Substitutions in a minibinder against a bacterial ACT domain-containing protein

Target, a bacterial ACT domain-containing protein (possibly one domain of it): MNKNILIVSIKHRNRTAGLFQKSLTKWGCLIKTRIGIHDAVLDKCSDRGLIILELVGKKQDALKMYSEIRKIKDLKVKLVSIS

Starting binder, 82 residues: SDDWEELLEVIIKIFEAASPNAIIDITPVEEDGKPAIHIEFRSDDDDPEMRELLRQLGEVIAKIFGAPNAPIVITNYPEEKQ

Co-folded model of the target and the binder:
Amino acid sequence: MNKNILIVSIKHRNRTAGLFQKSLTKWGCLIKTRIGIHDAVLDKCSDRGLIILELVGKKQDALKMYSEIRKIKDLKVKLVSIS
Amino acid sequence: SDDWEELLEVIIKIFEAASPNAIIDITPVEEDGKPAIHIEFRSDDDDPEMRELLRQLGEVIAKIFGAPNAPIVITNYPEEKQ
Repeated sequence: MNKNILIVSIKHRNRTAGLFQKSLTKWGCLIKTRIGIHDAVLDKCSDRGLIILELVGKKQDALKMYSEIRKIKDLKVKLVSIS
Repeated sequence: SDDWEELLEVIIKIFEAASPNAIIDITPVEEDGKPAIHIEFRSDDDDPEMRELLRQLGEVIAKIFGAPNAPIVITNYPEEKQ
């Protein structure tokens, strides 16, 4: 059993949110669960965020989504497969 | 360190328990000069198992960010009225 998890660290949330949100809308059928962690208060000047996505479907589709999202500037993206 | 493994374990349990299309948002806040972790979720059900898992998630996140005693406040958004 494989579970694919996409971990996205956003460095400049205000500048990148539009492109990232469009990507989430495009791939919405793959996303079962979203967890967002906002890193605003502990670092008063931070507009960083951490988003964790539970993906459904084939790993090939998860890899396509990963490849697109990692091209967006100021995102660090990791795809994790758990058996 | 083992904190990141603990984080993943709790997240996997949350994914197993969550209704489809659940959205969970965690916001570290400052209350009276002290850190706190606010967790907002939208789910079809507000069940005790999910709340306990979210509390565990908040505790692990607080530990990772250096505020292990931060209170964890969990709110489900109100259901749509009929």

The site lies along the target's strands and a neighbouring loop. The binder's first strand and the loop before it form backbone hydrogen bonds with target Lys32, Arg34, Gly36 and His38. Its first helix sets Ile11, Ile12 and Phe15 against a largely nonpolar surface that includes target Ile5, Ile35, Ile52 and Ile82, while its second helix reaches target Ile37 and Leu42.

All structures and outcomes here are computed predictions, untested by experiment. Each mutant is made from the running best, initially the starting binder, and compared with it. Substitutions always refer to the binder.

1. Q: What does P35T, in the second strand, do? A: It is predicted to be harmless, with no gain, and is not kept. Binder Pro35 only grazes target Leu42 and threonine makes no lasting contact, so little seems to be at stake here.

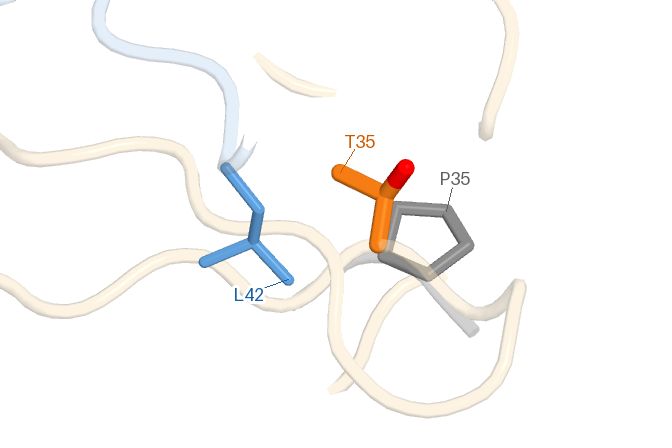
P35T beside target Leu42, with the old side chain gray, the new one orange and target residues blue. The close-ups each come from a single predicted structure, whose polar contacts are dashed; the description keeps to bonds found in a majority of the models.

2. Q: How does I24S, in the first strand, fare? A: It scores below the running best and is dropped. Binder Ile24 bonds through its backbone to target Arg34 and Gly36 and rests its side chain on target Ile35; the mutant cannot be placed reliably. Serine has the same backbone groups, which suggests that the pairing also depends on a nonpolar, strand-favoring side chain.

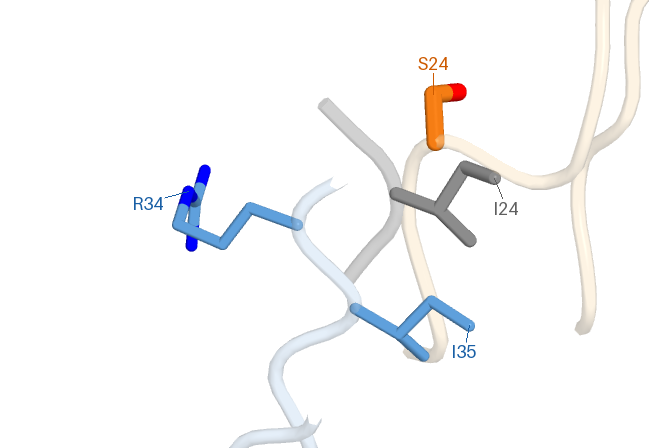
I24S with target Arg34 and Ile35.

3. Q: What follows from I11L in the first helix, A22G in the loop, and I23F and V29I in the first strand? A: The mutant scores about level with the running best, which stays. Binder Leu11 keeps target Ile52 but loses Ile35, binder Phe15 loses target Ile52, and binder Asn21 loses its bond to target Lys32. New contacts may compensate, including a salt bridge from binder Asp25 to target Arg34.

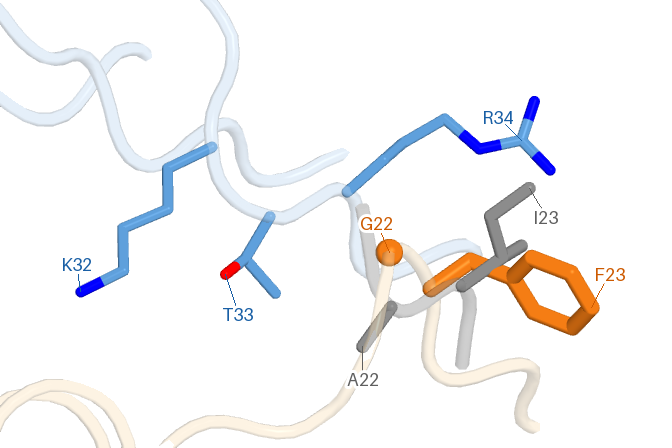
A22G and I23F with target Lys32, Thr33 and Arg34.

4. Q: What about I11A in the first helix, A18K and A22S in the loop, and D25N in the first strand? A: The set is predicted to be harmful and is discarded. Binder Ile11 originally covers target Ile35 and Ile52, and binder Asp25 hydrogen-bonds to target His38; the mutant has no dependable placement. Lost nonpolar bulk, or a new lysine near target Lys32, could contribute, but neither is tested alone.

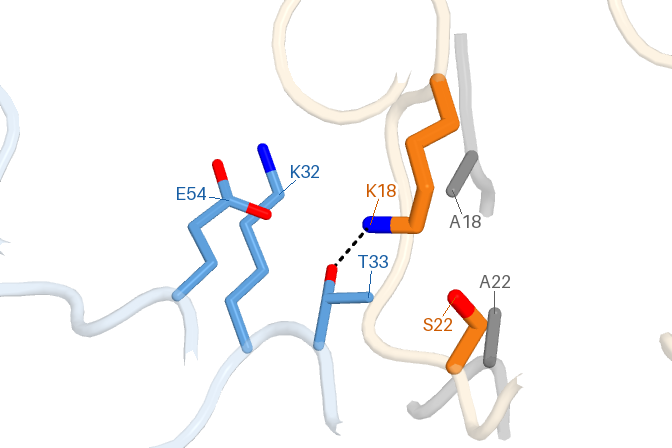
A22S and A18K with target Lys32, Thr33 and Glu54.

5. Q: How do I11F and F15Y in the first helix fare with A22R in the loop and V29H in the first strand? A: They are predicted to impair binding and are not kept. Binder Ile11 and Phe15 share target Ile35 and Ile52, so enlarging both may crowd that surface. The mutant's position is too uncertain to confirm this.

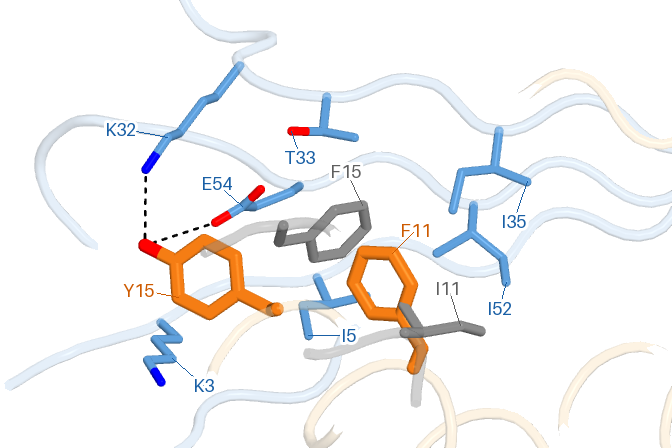
F15Y and I11F with target Ile5, Thr33, Ile35, Ile52 and neighbours.

6. Q: What does the loop substitution A22T do alone? A: It is predicted to be helpful, and this mutant becomes the running best. Alanine and threonine make the same backbone hydrogen bond with target Arg34, so the contacts do not explain the gain. Threonine's preference for an extended backbone may steady the approach to the strand.

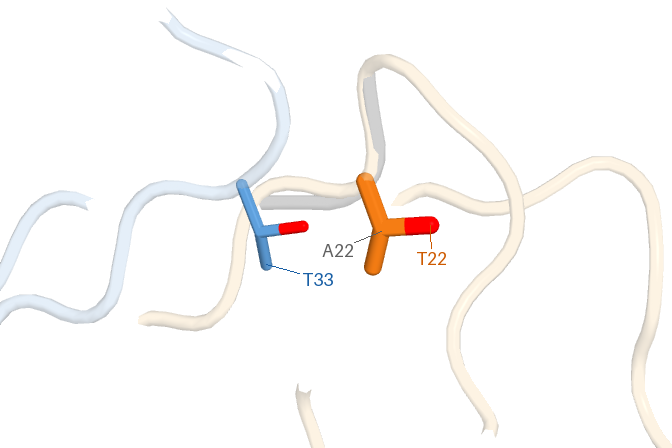
A22T beside target Thr33.

7. Q: What happens with F15Y in the first helix, A18E in the loop, I26Y in the first strand and F65L in the second helix? A: The mutant scores far below the running best and is dropped. Beforehand, binder Phe15 lies among target Ile5, Ile35 and Ile52, binder Ile26 meets target Ile37, and binder Phe65 meets target Asp39. Afterwards no trustworthy arrangement emerges. The tyrosines may fit these nonpolar surfaces poorly, though the cause is not isolated.

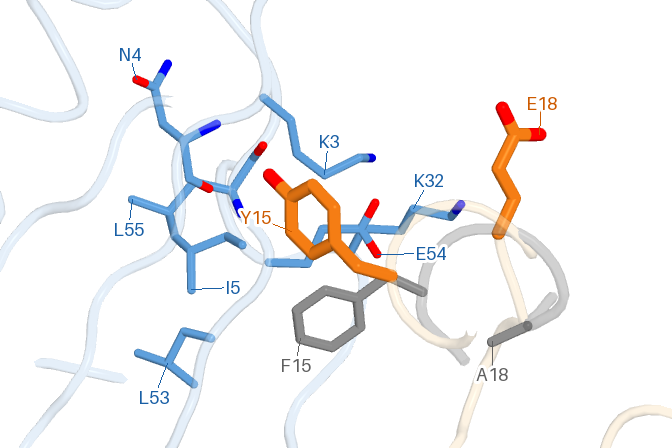
F15Y and A18E laid onto the earlier design's pose, with target Lys3, Ile5, Lys32, Glu54 and neighbours.

8. Q: How does L7M, in the first helix, fare? A: It is predicted to improve binding and is carried forward. Binder Leu7 has no persistent target contact, whereas methionine brushes target Ile37 and Leu50. Its longer, flexible side chain plausibly reaches nonpolar surface that leucine misses, although the contact is light.

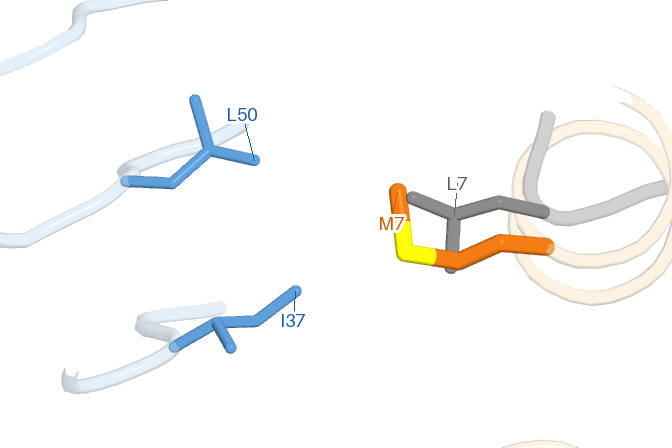
L7M with target Ile37 and Leu50.

9. Q: What comes of P20D, N21D and T22W in the loop, with I26L in the first strand? A: They are predicted to be very harmful, and the running best stands. The existing loop lies against target Lys32 and bonds to the backbone of target Lys32 and Arg34, while binder Ile26 pairs with target Gly36 and His38. The mutant finds no convincing placement. Aspartates might seem suited to those basic neighbours, but the combined changes may distort the backbone pairing.

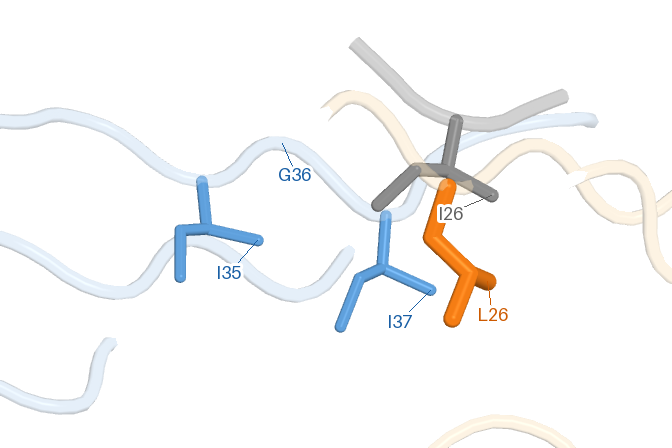
I26L with target Ile35, Gly36 and Ile37.

10. Q: What does I11L, in the first helix, do by itself? A: It scores far below the running best and is rejected. Binder Ile11 contacts target Ile35 and Ile52, while leucine retains only Ile52. The side chains are the same size, so branching probably matters. Mutant 3 tolerates this substitution amid other changes, suggesting that its cost depends on the surrounding sequence.

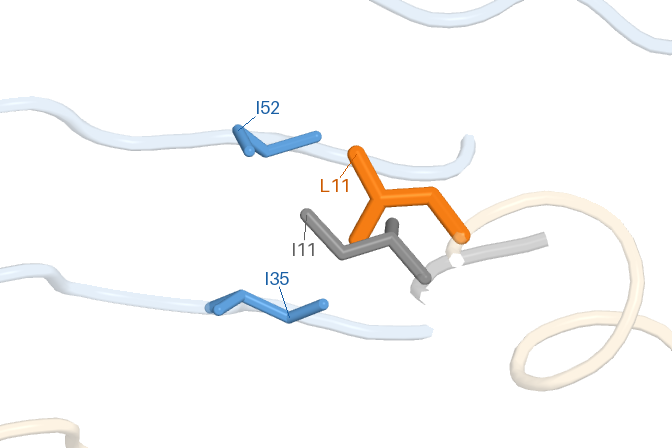
I11L with target Ile35 and Ile52.

11. Q: What is the effect of F15L, in the first helix? A: It is predicted to impair binding greatly and is not kept. Binder Phe15 spans target Ile5, Thr33, Ile35, Ile52 and Glu54, with a backbone hydrogen bond to target Lys32. Leucine loses that bond along with target Ile35 and Ile52, apparently lacking the breadth of the ring.

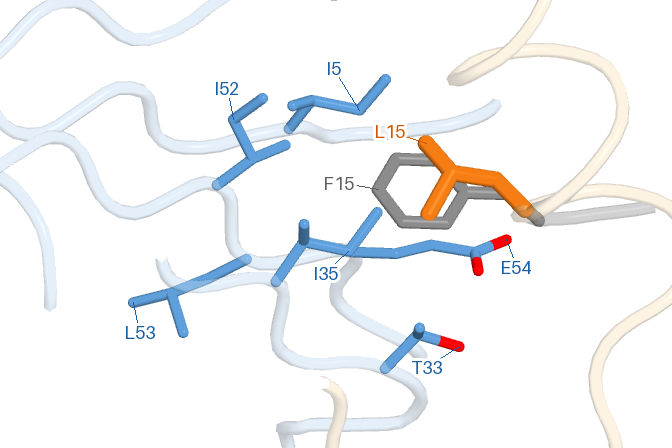
F15L with target Ile5, Thr33, Ile35, Ile52, Leu53 and Glu54.

12. Q: How does M7S in the first helix fare with I24L, I26L and T27S in the first strand? A: The combination is predicted to be very harmful and is discarded. Binder Ile24 and Ile26 normally pair with the target strand and cover its Ile35 and Ile37; the mutant's placement is unresolved. All three strand substitutions remove beta-branching, a fork next to the backbone that favors strands. That may contribute, as may shortening binder Met7.

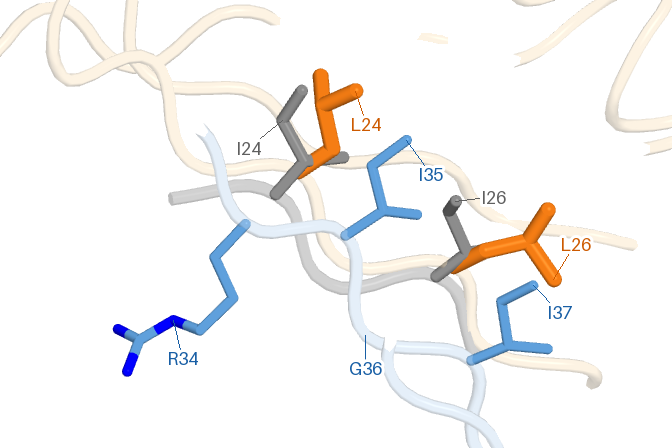
I26L and I24L with target Arg34, Ile35, Gly36 and Ile37.

13. Q: What about N21G in the loop, I23T and T27I in the first strand, and K34R in the second? A: This mutant scores above the running best and replaces it. Binder Ile27 lies against target His38, which threonine only skims, and binder Pro28 joins it. Binder Gly21 and Thr23 preserve contacts with target Lys32 and Arg34 respectively, binder Thr22 loses its bond to target Lys32, and binder position 34 still makes no stable contact. Fuller coverage of target His38 may explain the gain, but credit belongs to the group.

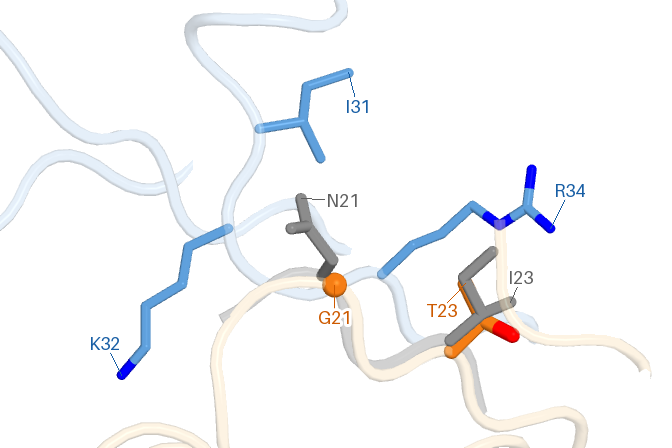
N21G and I23T with target Ile31, Lys32 and Arg34.

14. Q: What follows from L8M in the first helix, E30L in the first strand, H38R in the second and A67I in a loop? A: Together they are predicted to be helpful, and all enter the running best. None of the old residues holds a target contact. Now binder Leu30 meets target Leu42, binder Met8 grazes target Ile7 and Ile52, and binder Trp4 and Met7 settle against target Leu50 and Ile37 respectively. Binder Arg38 and Ile67 remain unengaged. Wider nonpolar contact is a likely reason, though no substitution is isolated.

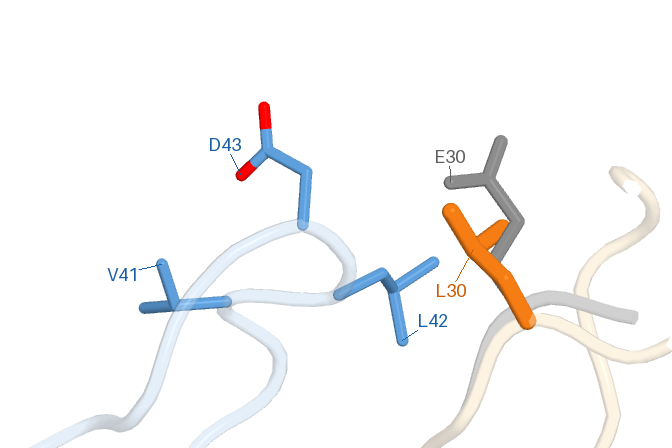
E30L with target Val41, Leu42 and Asp43.

15. Q: What does I26V, in the first strand, do? A: It is predicted to be harmless, leaving the running best unchanged. Valine keeps the backbone bonds to target Gly36 and His38 and the contact with target Ile37. A smaller beta-branched side chain appears sufficient.

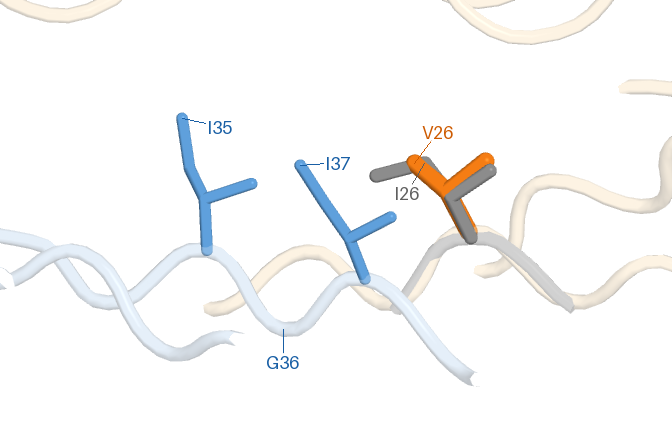
I26V with target Ile35, Gly36 and Ile37.

16. Q: How do I14V and F15L in the first helix fare with A18M in the loop and V29P in the first strand? A: The mutant scores far below the running best and is dropped. Binder Leu15 loses target Ile52, binder positions 15 and 18 lose their bonds to target Lys32, and binder Ile11 loses target Ile35. Binder positions 14 and 29 stay marginal. Given mutant 11, F15L could account for much of the decline.

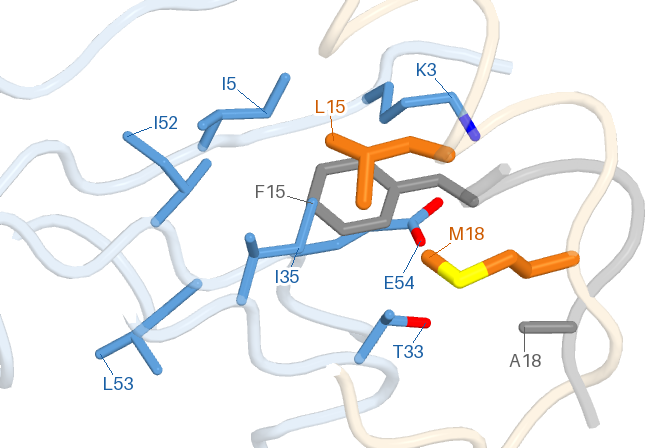
F15L and A18M with target Ile5, Thr33, Ile35, Ile52, Glu54 and neighbours.

17. Q: What is the effect of F15H, in the first helix? A: It is predicted to impair binding severely and is rejected. Histidine adds hydrogen bonds to target Thr33 and Glu54 but gives up phenylalanine's contacts with target Ile5 and Ile52. The polar bonds apparently cannot repay the lost nonpolar coverage.

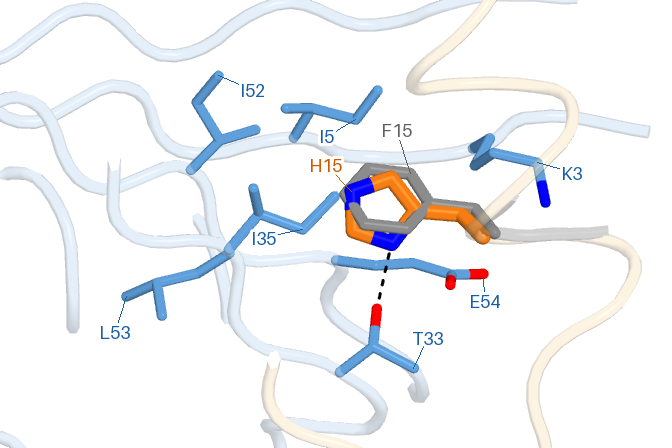
F15H with target Ile5, Thr33, Ile35, Ile52, Glu54 and neighbours.

18. Q: What does I11F, in the first helix, do alone? A: It scores below the running best and is not kept. Phenylalanine retains target Ile35 and Ile52 and adds Ile37, but binder Met7 loses target Ile37 and binder Thr22 loses target Thr33. The larger ring may gain its contact by displacing other parts of the binder.

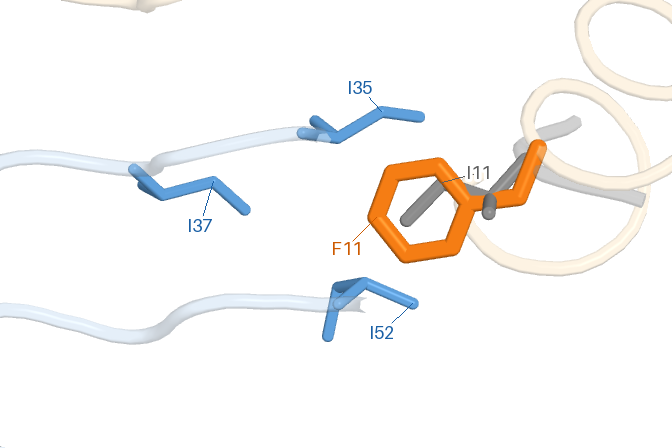
I11F with target Ile35, Ile37 and Ile52.

The overall best is mutant 14, carrying L7M, L8M, N21G, A22T, I23T, T27I, E30L, K34R, H38R and A67I. It scores far above the starting binder, and its interface is predicted with confidence.

Its sequence: SDDWEEMMEVIIKIFEAASPGTTIDIIPVLEDGRPAIRIEFRSDDDDPEMRELLRQLGEVIAKIFGIPNAPIVITNYPEEKQ

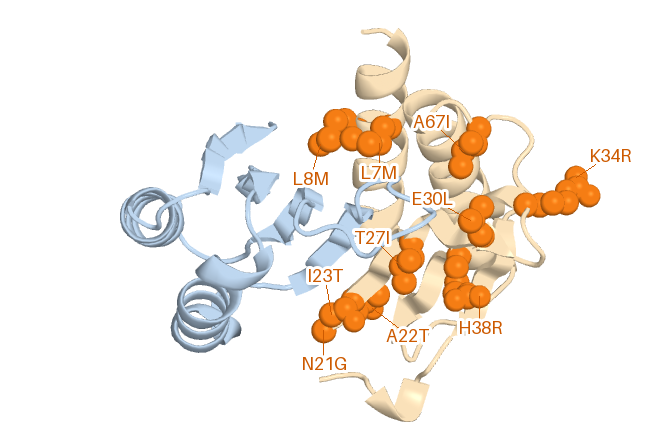
The whole final complex, with the target pale blue, the binder pale orange and side chains that differ from the start as orange spheres.

Against this target, the predictions favor a binder loop and strand that pair with the backbone of target Lys32 through His38, beside a helix covering the nonpolar surface. On the binder, they favor threonine at 22, isoleucine at 24, and isoleucine or valine at 26, all beta-branched. In the helix they favor Ile11 and Phe15 over target Ile35 and Ile52, with Met7 reaching toward target Ile37. Nonpolar residues at binder positions 27 and 30, against target His38 and Leu42, also appear useful, though that evidence comes from grouped substitutions.

The predictions argue against serine at binder position 24, leucine or histidine at 15, and leucine or phenylalanine as lone changes at 11. At these central positions, a closely fitting nonpolar shape appears to count for more than extra bulk or added hydrogen bonds.